Target, a bacterial 6-phosphogluconate dehydrogenase NADP-binding domain-containing protein: MEKKKIGFVGLGLMGSKMAGNLLSAGFAVIGYDVDRGKMEGLAREGCRSVEAPEGIAPLVDAIILSLPNSLVVNDVVENSLKLFDQKGKDLILIDTTTADPGMSEELSARLRNIGIEMARCRRQRHE

Starting binder, a nanobody (VHH): EVQLVESGGGLVQAGGSLRLSCAASGFTSSDYLSTWYRQAPGKEREWVAAILDDGTTSYADSVKGRFTISRDNSKNTVYLQMNSLKPEDTAVYYCNVGPFNPRSPQPAYWGQGTQVTVSS

This is the structural model for those sequences.
Amino acid sequence: MEKKKIGFVGLGLMGSKMAGNLLSAGFAVIGYDVDRGKMEGLAREGCRSVEAPEGIAPLVDAIILSLPNSLVVNDVVENSLKLFDQKGKDLILIDTTTADPGMSEELSARLRNIGIEMARCRRQRHE
Amino acid sequence: EVQLVESGGGLVQAGGSLRLSCAASGFTSSDYLSTWYRQAPGKEREWVAAILDDGTTSYADSVKGRFTISRDNSKNTVYLQMNSLKPEDTAVYYCNVGPFNPRSPQPAYWGQGTQVTVSS
Repeated sequence: MEKKKIGFVGLGLMGSKMAGNLLSAGFAVIGYDVDRGKMEGLAREGCRSVEAPEGIAPLVDAIILSLPNSLVVNDVVENSLKLFDQKGKDLILIDTTTADPGMSEELSARLRNIGIEMARCRRQRHE
Repeated sequence: EVQLVESGGGLVQAGGSLRLSCAASGFTSSDYLSTWYRQAPGKEREWVAAILDDGTTSYADSVKGRFTISRDNSKNTVYLQMNSLKPEDTAVYYCNVGPFNPRSPQPAYWGQGTQVTVSS
């Protein structure tokens, strides 16, 4: 298995715990949050940062999002990470924040057109 | 024990070129994330470029196509080739190098900086 390099965007309480768990499991993590204090909090645990979020995708194998809602996810993907400018990158995007399945499907389809696979956290329905 | 020494800065006319070096010593063998940052007077520090141990690179939009980051593992040195320089590239340039290794939360280290001044 090749080395796993992870971009982790969204370092709130849940996101920073997940990023810390990834570090403990042997993944190299580049973290990003608009809140500088949140980025600094993880630096002591070995999380590296690139303070220009558009610089993350070329350096990693996957990006994990832990964000408040689907509107923020779309904004981050398009305007901060600028993933639609990253043609030819073999990248997997994992969205753990999905609250709107329609917006997530639409975004996933747009990303697939440029070769980026998107996985999302699915609602668990057992009946 | 760990030292990073930047060099290669100077005064250059717009359109000119400079090559910055960041020589590292005191590091053990380890995978690194090596970066260049810059800071102009009165401005926040700005990320410029990064390179991984496998040669993967990333660039800020403001320098794409003009700057090239590279490394020479035999000399433990990271370079920034800066072409087509503009007055807005004027800044102190810093290298930041450290392990990209989750098993040892080692700090990244900063160099002292090297001044780049681009005149029109």

The site combined a loop around target Arg48, strand residues Lys5 and Ala28, and a helix bearing Gly55, Pro58 and Leu59. The binder's CDR1 and CDR3 loops met Arg48, while CDR2 lay against Lys5 and the helix. Residues are numbered sequentially along each chain, without an antibody numbering scheme.

All structures and outcomes here are a model's predictions, plausible but untested by experiment. Each step altered the binder and was compared with the baseline, the best design up to that point.

## Step 1: position 98

The CDR3 change p.Gly98Gln ranked better and became the baseline. Glycine had made a backbone hydrogen bond to target Arg48; glutamine rested against that residue and hydrogen-bonded to the backbone of target Ser49. Binder Leu33, Asn96 and Pro99 also lost hydrogen bonds to Arg48, but binder Asp31 gained a salt bridge to it. The benefit may have come from this wider rearrangement.

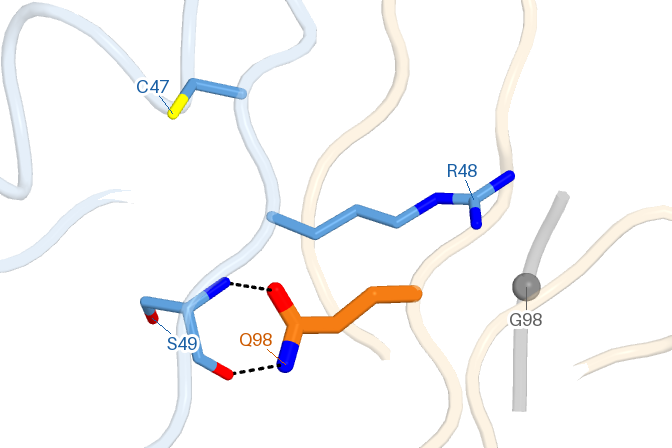
p.Gly98Gln beside target Arg48 and Ser49, with the old residue gray, the new orange and the target blue. Only one of the repeated predictions is pictured each time, with dashes for its possible hydrogen bonds; the text follows the consensus of the predictions, so the two can differ.

## Step 2: position 31

In CDR1, p.Asp31Trp ranked far worse. The salt bridge to target Arg48 disappeared, and tryptophan found no lasting partner. The binder shifted, bringing its Tyr32 onto target Arg48 and Ser49 while its Tyr37 left target Glu51. The bulky ring probably suited this charged edge poorly.

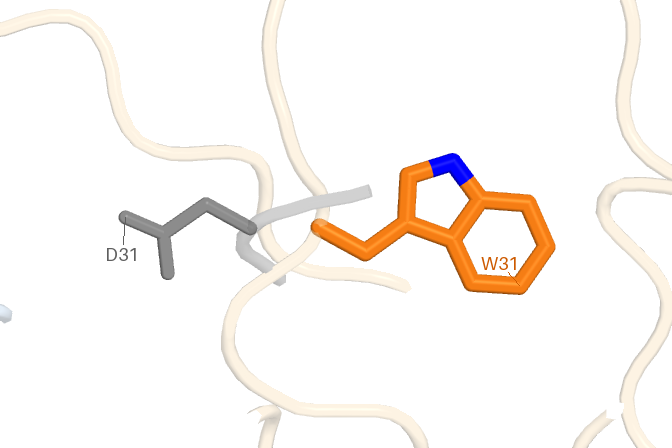
p.Asp31Trp, with the old binder overlaid on the new pose and no target residue near enough to draw.

## Step 3: positions 56 and 57

The CDR2 pair p.Thr56Phe/p.Thr57Val underperformed badly in silico, and the model could not place the binder reliably. Thr56 had hydrogen-bonded to target Lys5 and touched Leu59, whereas Thr57 only grazed the helix. Phenylalanine offers lysine no hydrogen bond, a possible cause, though neither change was tested alone.

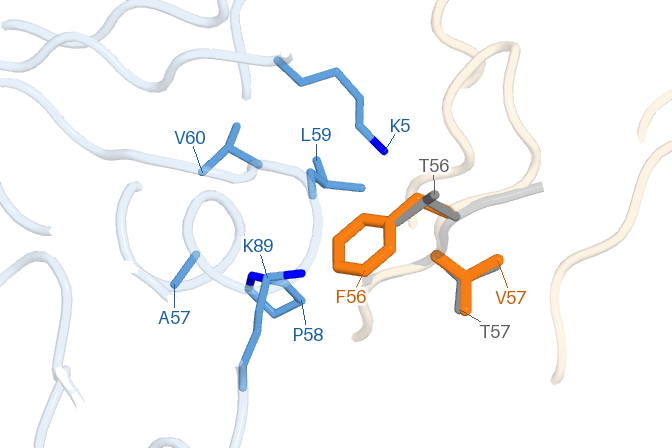
p.Thr56Phe/p.Thr57Val overlaid on the baseline pose near target Lys5, Pro58 and Leu59.

## Step 4: position 98

With p.Gln98Leu, the design ranked far worse. No dependable pose remained to replace glutamine's contacts with target Arg48 and Ser49. A branched, nonpolar side chain may fit poorly against this polar stretch of target backbone.

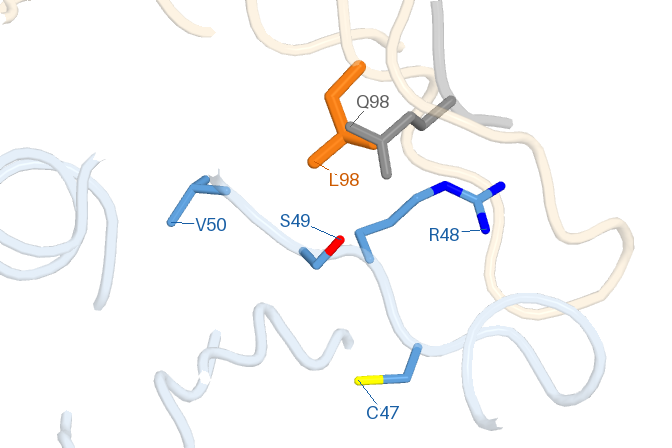
p.Gln98Leu beside target Arg48, Ser49 and Val50.

## Step 5: positions 33 and 98

Combining p.Leu33Tyr/p.Gln98Ser gave a much worse ranking and an uncertain pose. Both original side chains had leaned on target Arg48. Tyrosine added bulk in CDR1 and serine shortened the reach of CDR3, so either could have been responsible.

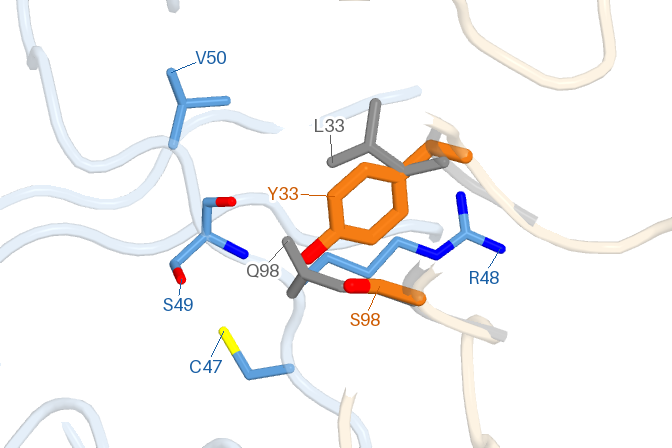
p.Leu33Tyr/p.Gln98Ser overlaid on the baseline pose near target Arg48 and Ser49.

## Step 6: position 58

The CDR2 change p.Ser58Thr ranked far worse. Like serine, threonine hydrogen-bonded to the backbone of target Gly55 and lay against Gly55, Pro58 and Leu59. The contacts therefore did not explain the loss, although the extra methyl group may have been awkward so near the helix.

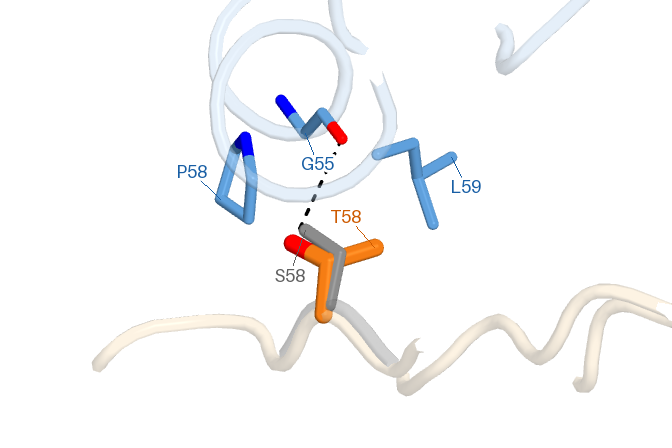
p.Ser58Thr against target Gly55, Pro58 and Leu59.

## Step 7: positions 105 and 106

In CDR3, p.Pro105Val/p.Gln106Phe underperformed by a wide margin, leaving the binder's placement unresolved. Proline had rested on target Glu45 and Gly46, and glutamine had brushed Ala43. Hydrophobic replacements may have suited this largely polar patch poorly, but their effects could not be separated.

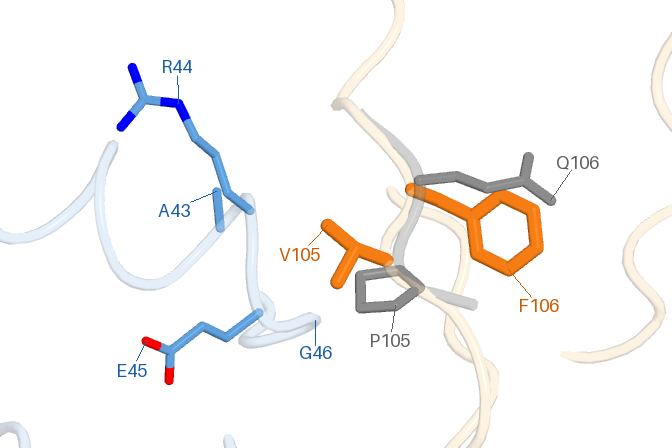
p.Pro105Val/p.Gln106Phe near target Ala43, Glu45 and Gly46.

## Step 8: position 102

The change p.Pro102Gly ranked much worse, and no trustworthy pose emerged. Proline had only skimmed target Leu23, so its value more likely lay in stiffening CDR3. Glycine allows many more backbone conformations.

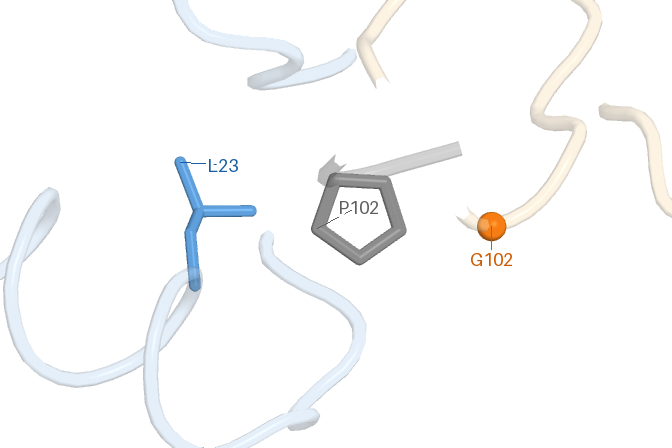
p.Pro102Gly overlaid on the baseline pose near target Leu23.

## Step 9: position 99

Also in CDR3, p.Pro99Leu ranked about level with the baseline and was not kept. Proline had scarcely met target Arg48, whereas leucine made a backbone hydrogen bond to it, as did binder Gln106. Binder Asp31 and Leu33 lost their hold on that arginine, so gains and losses apparently balanced.

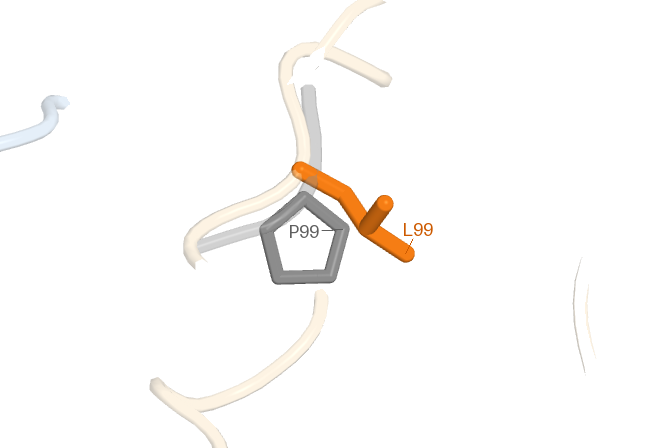
p.Pro99Leu, with no target residue near enough to draw.

## Step 10: position 33

Introducing p.Leu33Arg made the ranking far worse, and the complex could not be modelled with confidence. Leucine had lain against target Arg48. A positive charge there plausibly repelled it, and the longer side chain may also have lacked room.

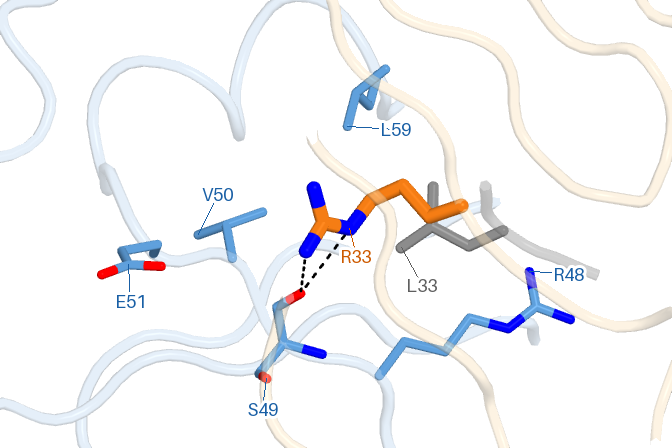
p.Leu33Arg near target Arg48, Val50 and Glu51.

## Step 11: position 105

After p.Pro105Asn, the ranking was essentially unchanged and the baseline stood. Asparagine gave up proline's contacts with target Glu45 and Gly46, while binder Pro107 reached target Ala43 and contacts around Arg48 rearranged. Pro105 thus appeared dispensable, at least with a polar replacement.

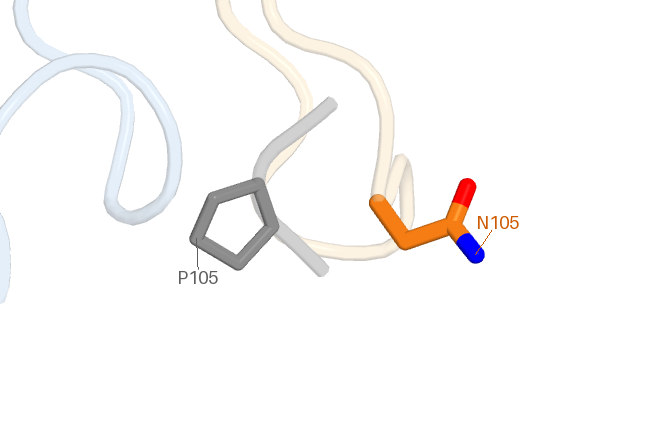
p.Pro105Asn, with the old binder overlaid on the new pose and no target residue near enough to draw.

## Step 12: positions 31 and 57

The pair p.Asp31Arg/p.Thr57Val ranked about the same and was set aside. Arg31 lost the bridge to target Arg48 and lay against target Lys3 despite their like charges; Val57, like threonine, hardly engaged the helix. The pose shifted, and binder Phe100 traded target Phe27 for Leu23 and Ile30, perhaps compensating. Tolerance of Val57 here cast suspicion on Phe56 in step 3.

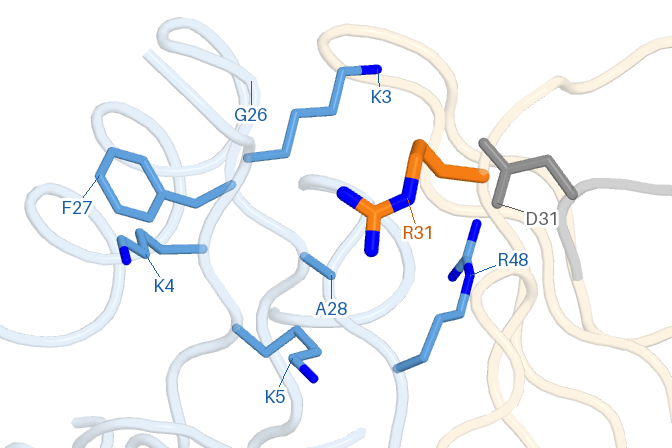
p.Asp31Arg near target Lys3, Lys5 and Arg48.

## Step 13: position 107

The CDR3 change p.Pro107Gly neither outperformed nor underperformed appreciably, and was dropped. Proline had had no consistent partner, and glycine only brushed target Ala43 and Arg48. Flexibility seemed more acceptable here than at binder position 102.

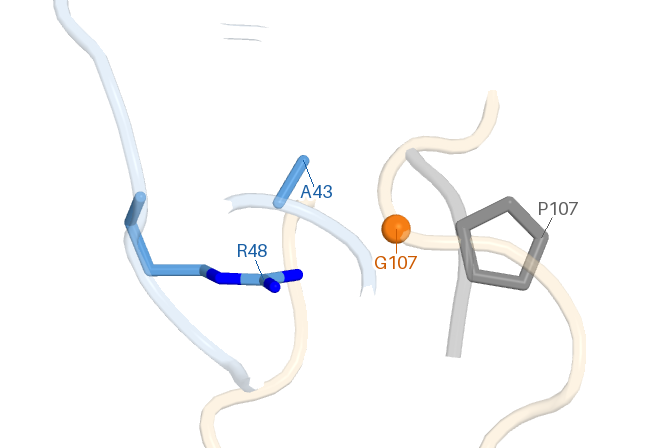
p.Pro107Gly near target Ala43 and Arg48.

## Step 14: positions 98 and 100

Together, p.Gln98Arg/p.Phe100Trp ranked far worse and yielded no reliable pose. Gln98 had engaged target Arg48 and Ser49, and Phe100 had nestled against target Phe27, Ala28 and Arg48. Charge repulsion from the new arginine or crowding by the larger ring could each have accounted for this.

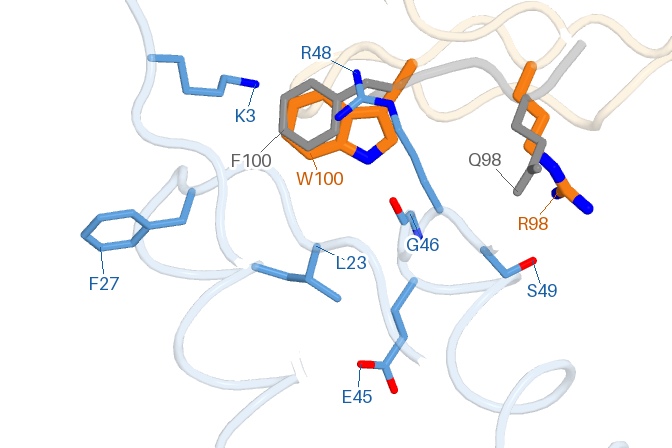
p.Gln98Arg/p.Phe100Trp near target Phe27, Arg48 and Ser49.

## Step 15: positions 98 and 101

With p.Gln98Gly/p.Asn101Asp, the ranking barely moved, so the baseline was retained. Glycine lost the hydrogen bond to target Ser49, and neither residue at binder position 101 held a contact. Binder Gln106 gained a backbone hydrogen bond to target Arg48, while binder Asp54 lost its salt bridge to target Lys5. Glutamine at 98 was apparently not essential, though Asp101 may have compensated indirectly.

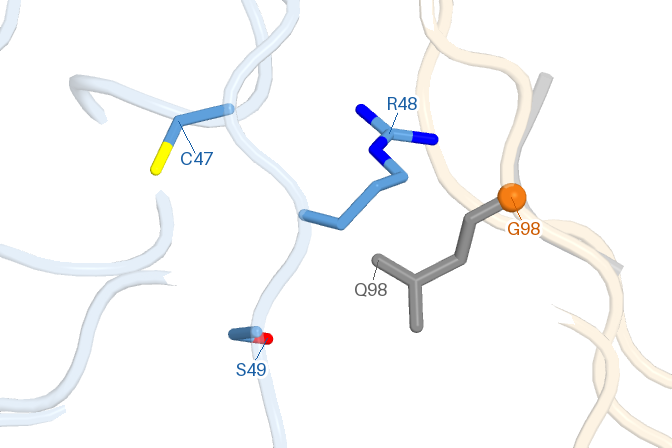
p.Gln98Gly beside target Arg48 and Ser49.

## Step 16: positions 50 and 58

The CDR2 pair p.Ala50Thr/p.Ser58Leu underperformed severely in silico, with no settled placement. Alanine had just reached target Leu59, and serine had hydrogen-bonded to the backbone of target Gly55. Both replacements were larger, and leucine lacked a hydroxyl. Crowding against the helix would fit step 6 too, but neither change was isolated.

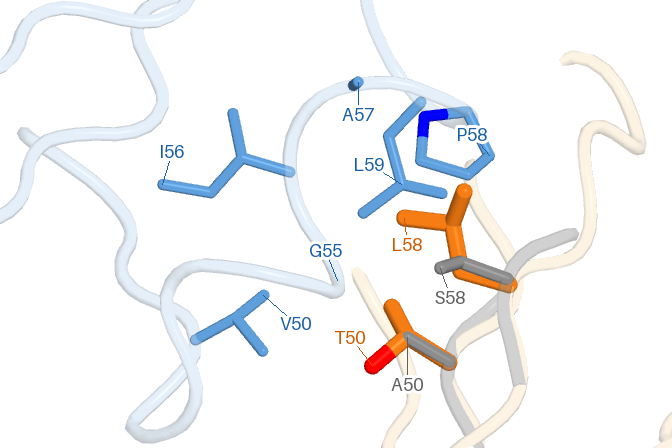
p.Ala50Thr/p.Ser58Leu overlaid on the baseline pose near target Gly55, Pro58 and Leu59.

## Step 17: positions 56 and 104

The pair p.Thr56Arg/p.Ser104Gly outperformed the baseline in silico and was carried forward. Arg56 lost threonine's hydrogen bond to target Lys5 but lay along Lys5 and Leu59 and formed a salt bridge with target Asp61. That bridge plausibly outweighed the like charge of Lys5. Binder position 104 had no lasting contact before or after, although glycine could have helped by reshaping CDR3. Elsewhere, binder Asp31 and Leu33 left target Arg48, while binder Pro99 regained its backbone hydrogen bond to it.

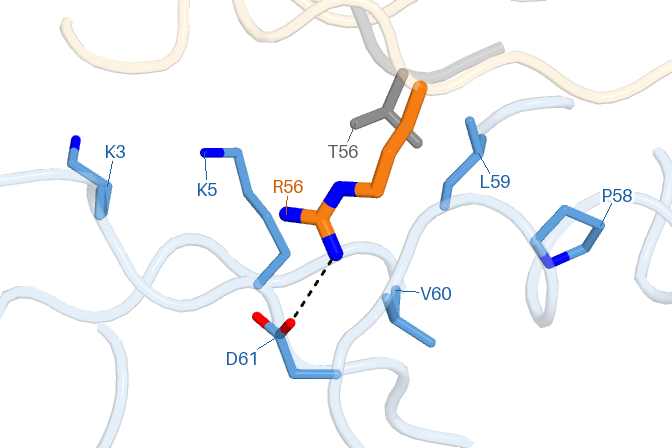
p.Thr56Arg among target Lys5, Leu59 and Asp61.

## The resulting design

The best design carried p.Thr56Arg/p.Gly98Gln/p.Ser104Gly and ranked far better than the start, with moderate confidence in its predicted interface.

Final sequence: EVQLVESGGGLVQAGGSLRLSCAASGFTSSDYLSTWYRQAPGKEREWVAAILDDGRTSYADSVKGRFTISRDNSKNTVYLQMNSLKPEDTAVYYCNVQPFNPRGPQPAYWGQGTQVTVSS

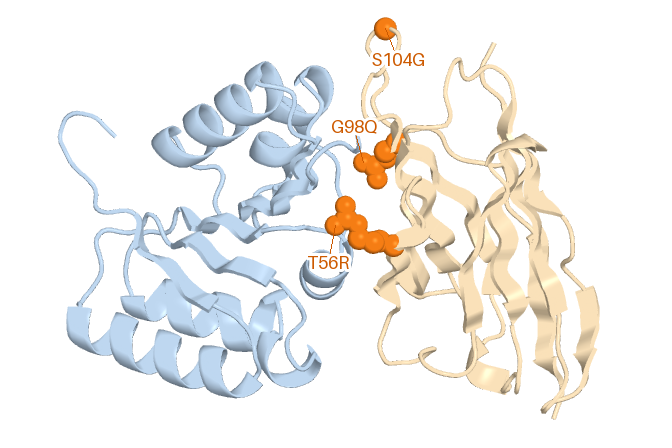
The final complex, target pale blue and binder pale orange, with side chains that differ from the start as orange spheres.

For this target, the predictions favored a small hydroxyl side chain at binder position 58, against the Gly55–Leu59 helix, and a long, positive one at 56, reaching target Asp61. At the target's Arg48 loop they favored glutamine at binder position 98, although glycine was workable, with Phe100 spanning target Lys5, Ala28 and Arg48 and Pro102 probably bracing CDR3. Binder Leu33, Trp47 and Leu52 supplied nonpolar contact, while binder Asp31, Asp53 and Arg45 paired with target Lys3, Lys5 and Glu51, respectively; several of these positions were never varied.

The predictions disfavored tryptophan at binder position 31, arginine at 33, leucine at 98, glycine at 102 and even slight enlargement at 58. New aromatic residues at 33, 56, 100 and 106 also accompanied large losses, though always alongside another change. Positions 99, 105 and 107 offered more freedom.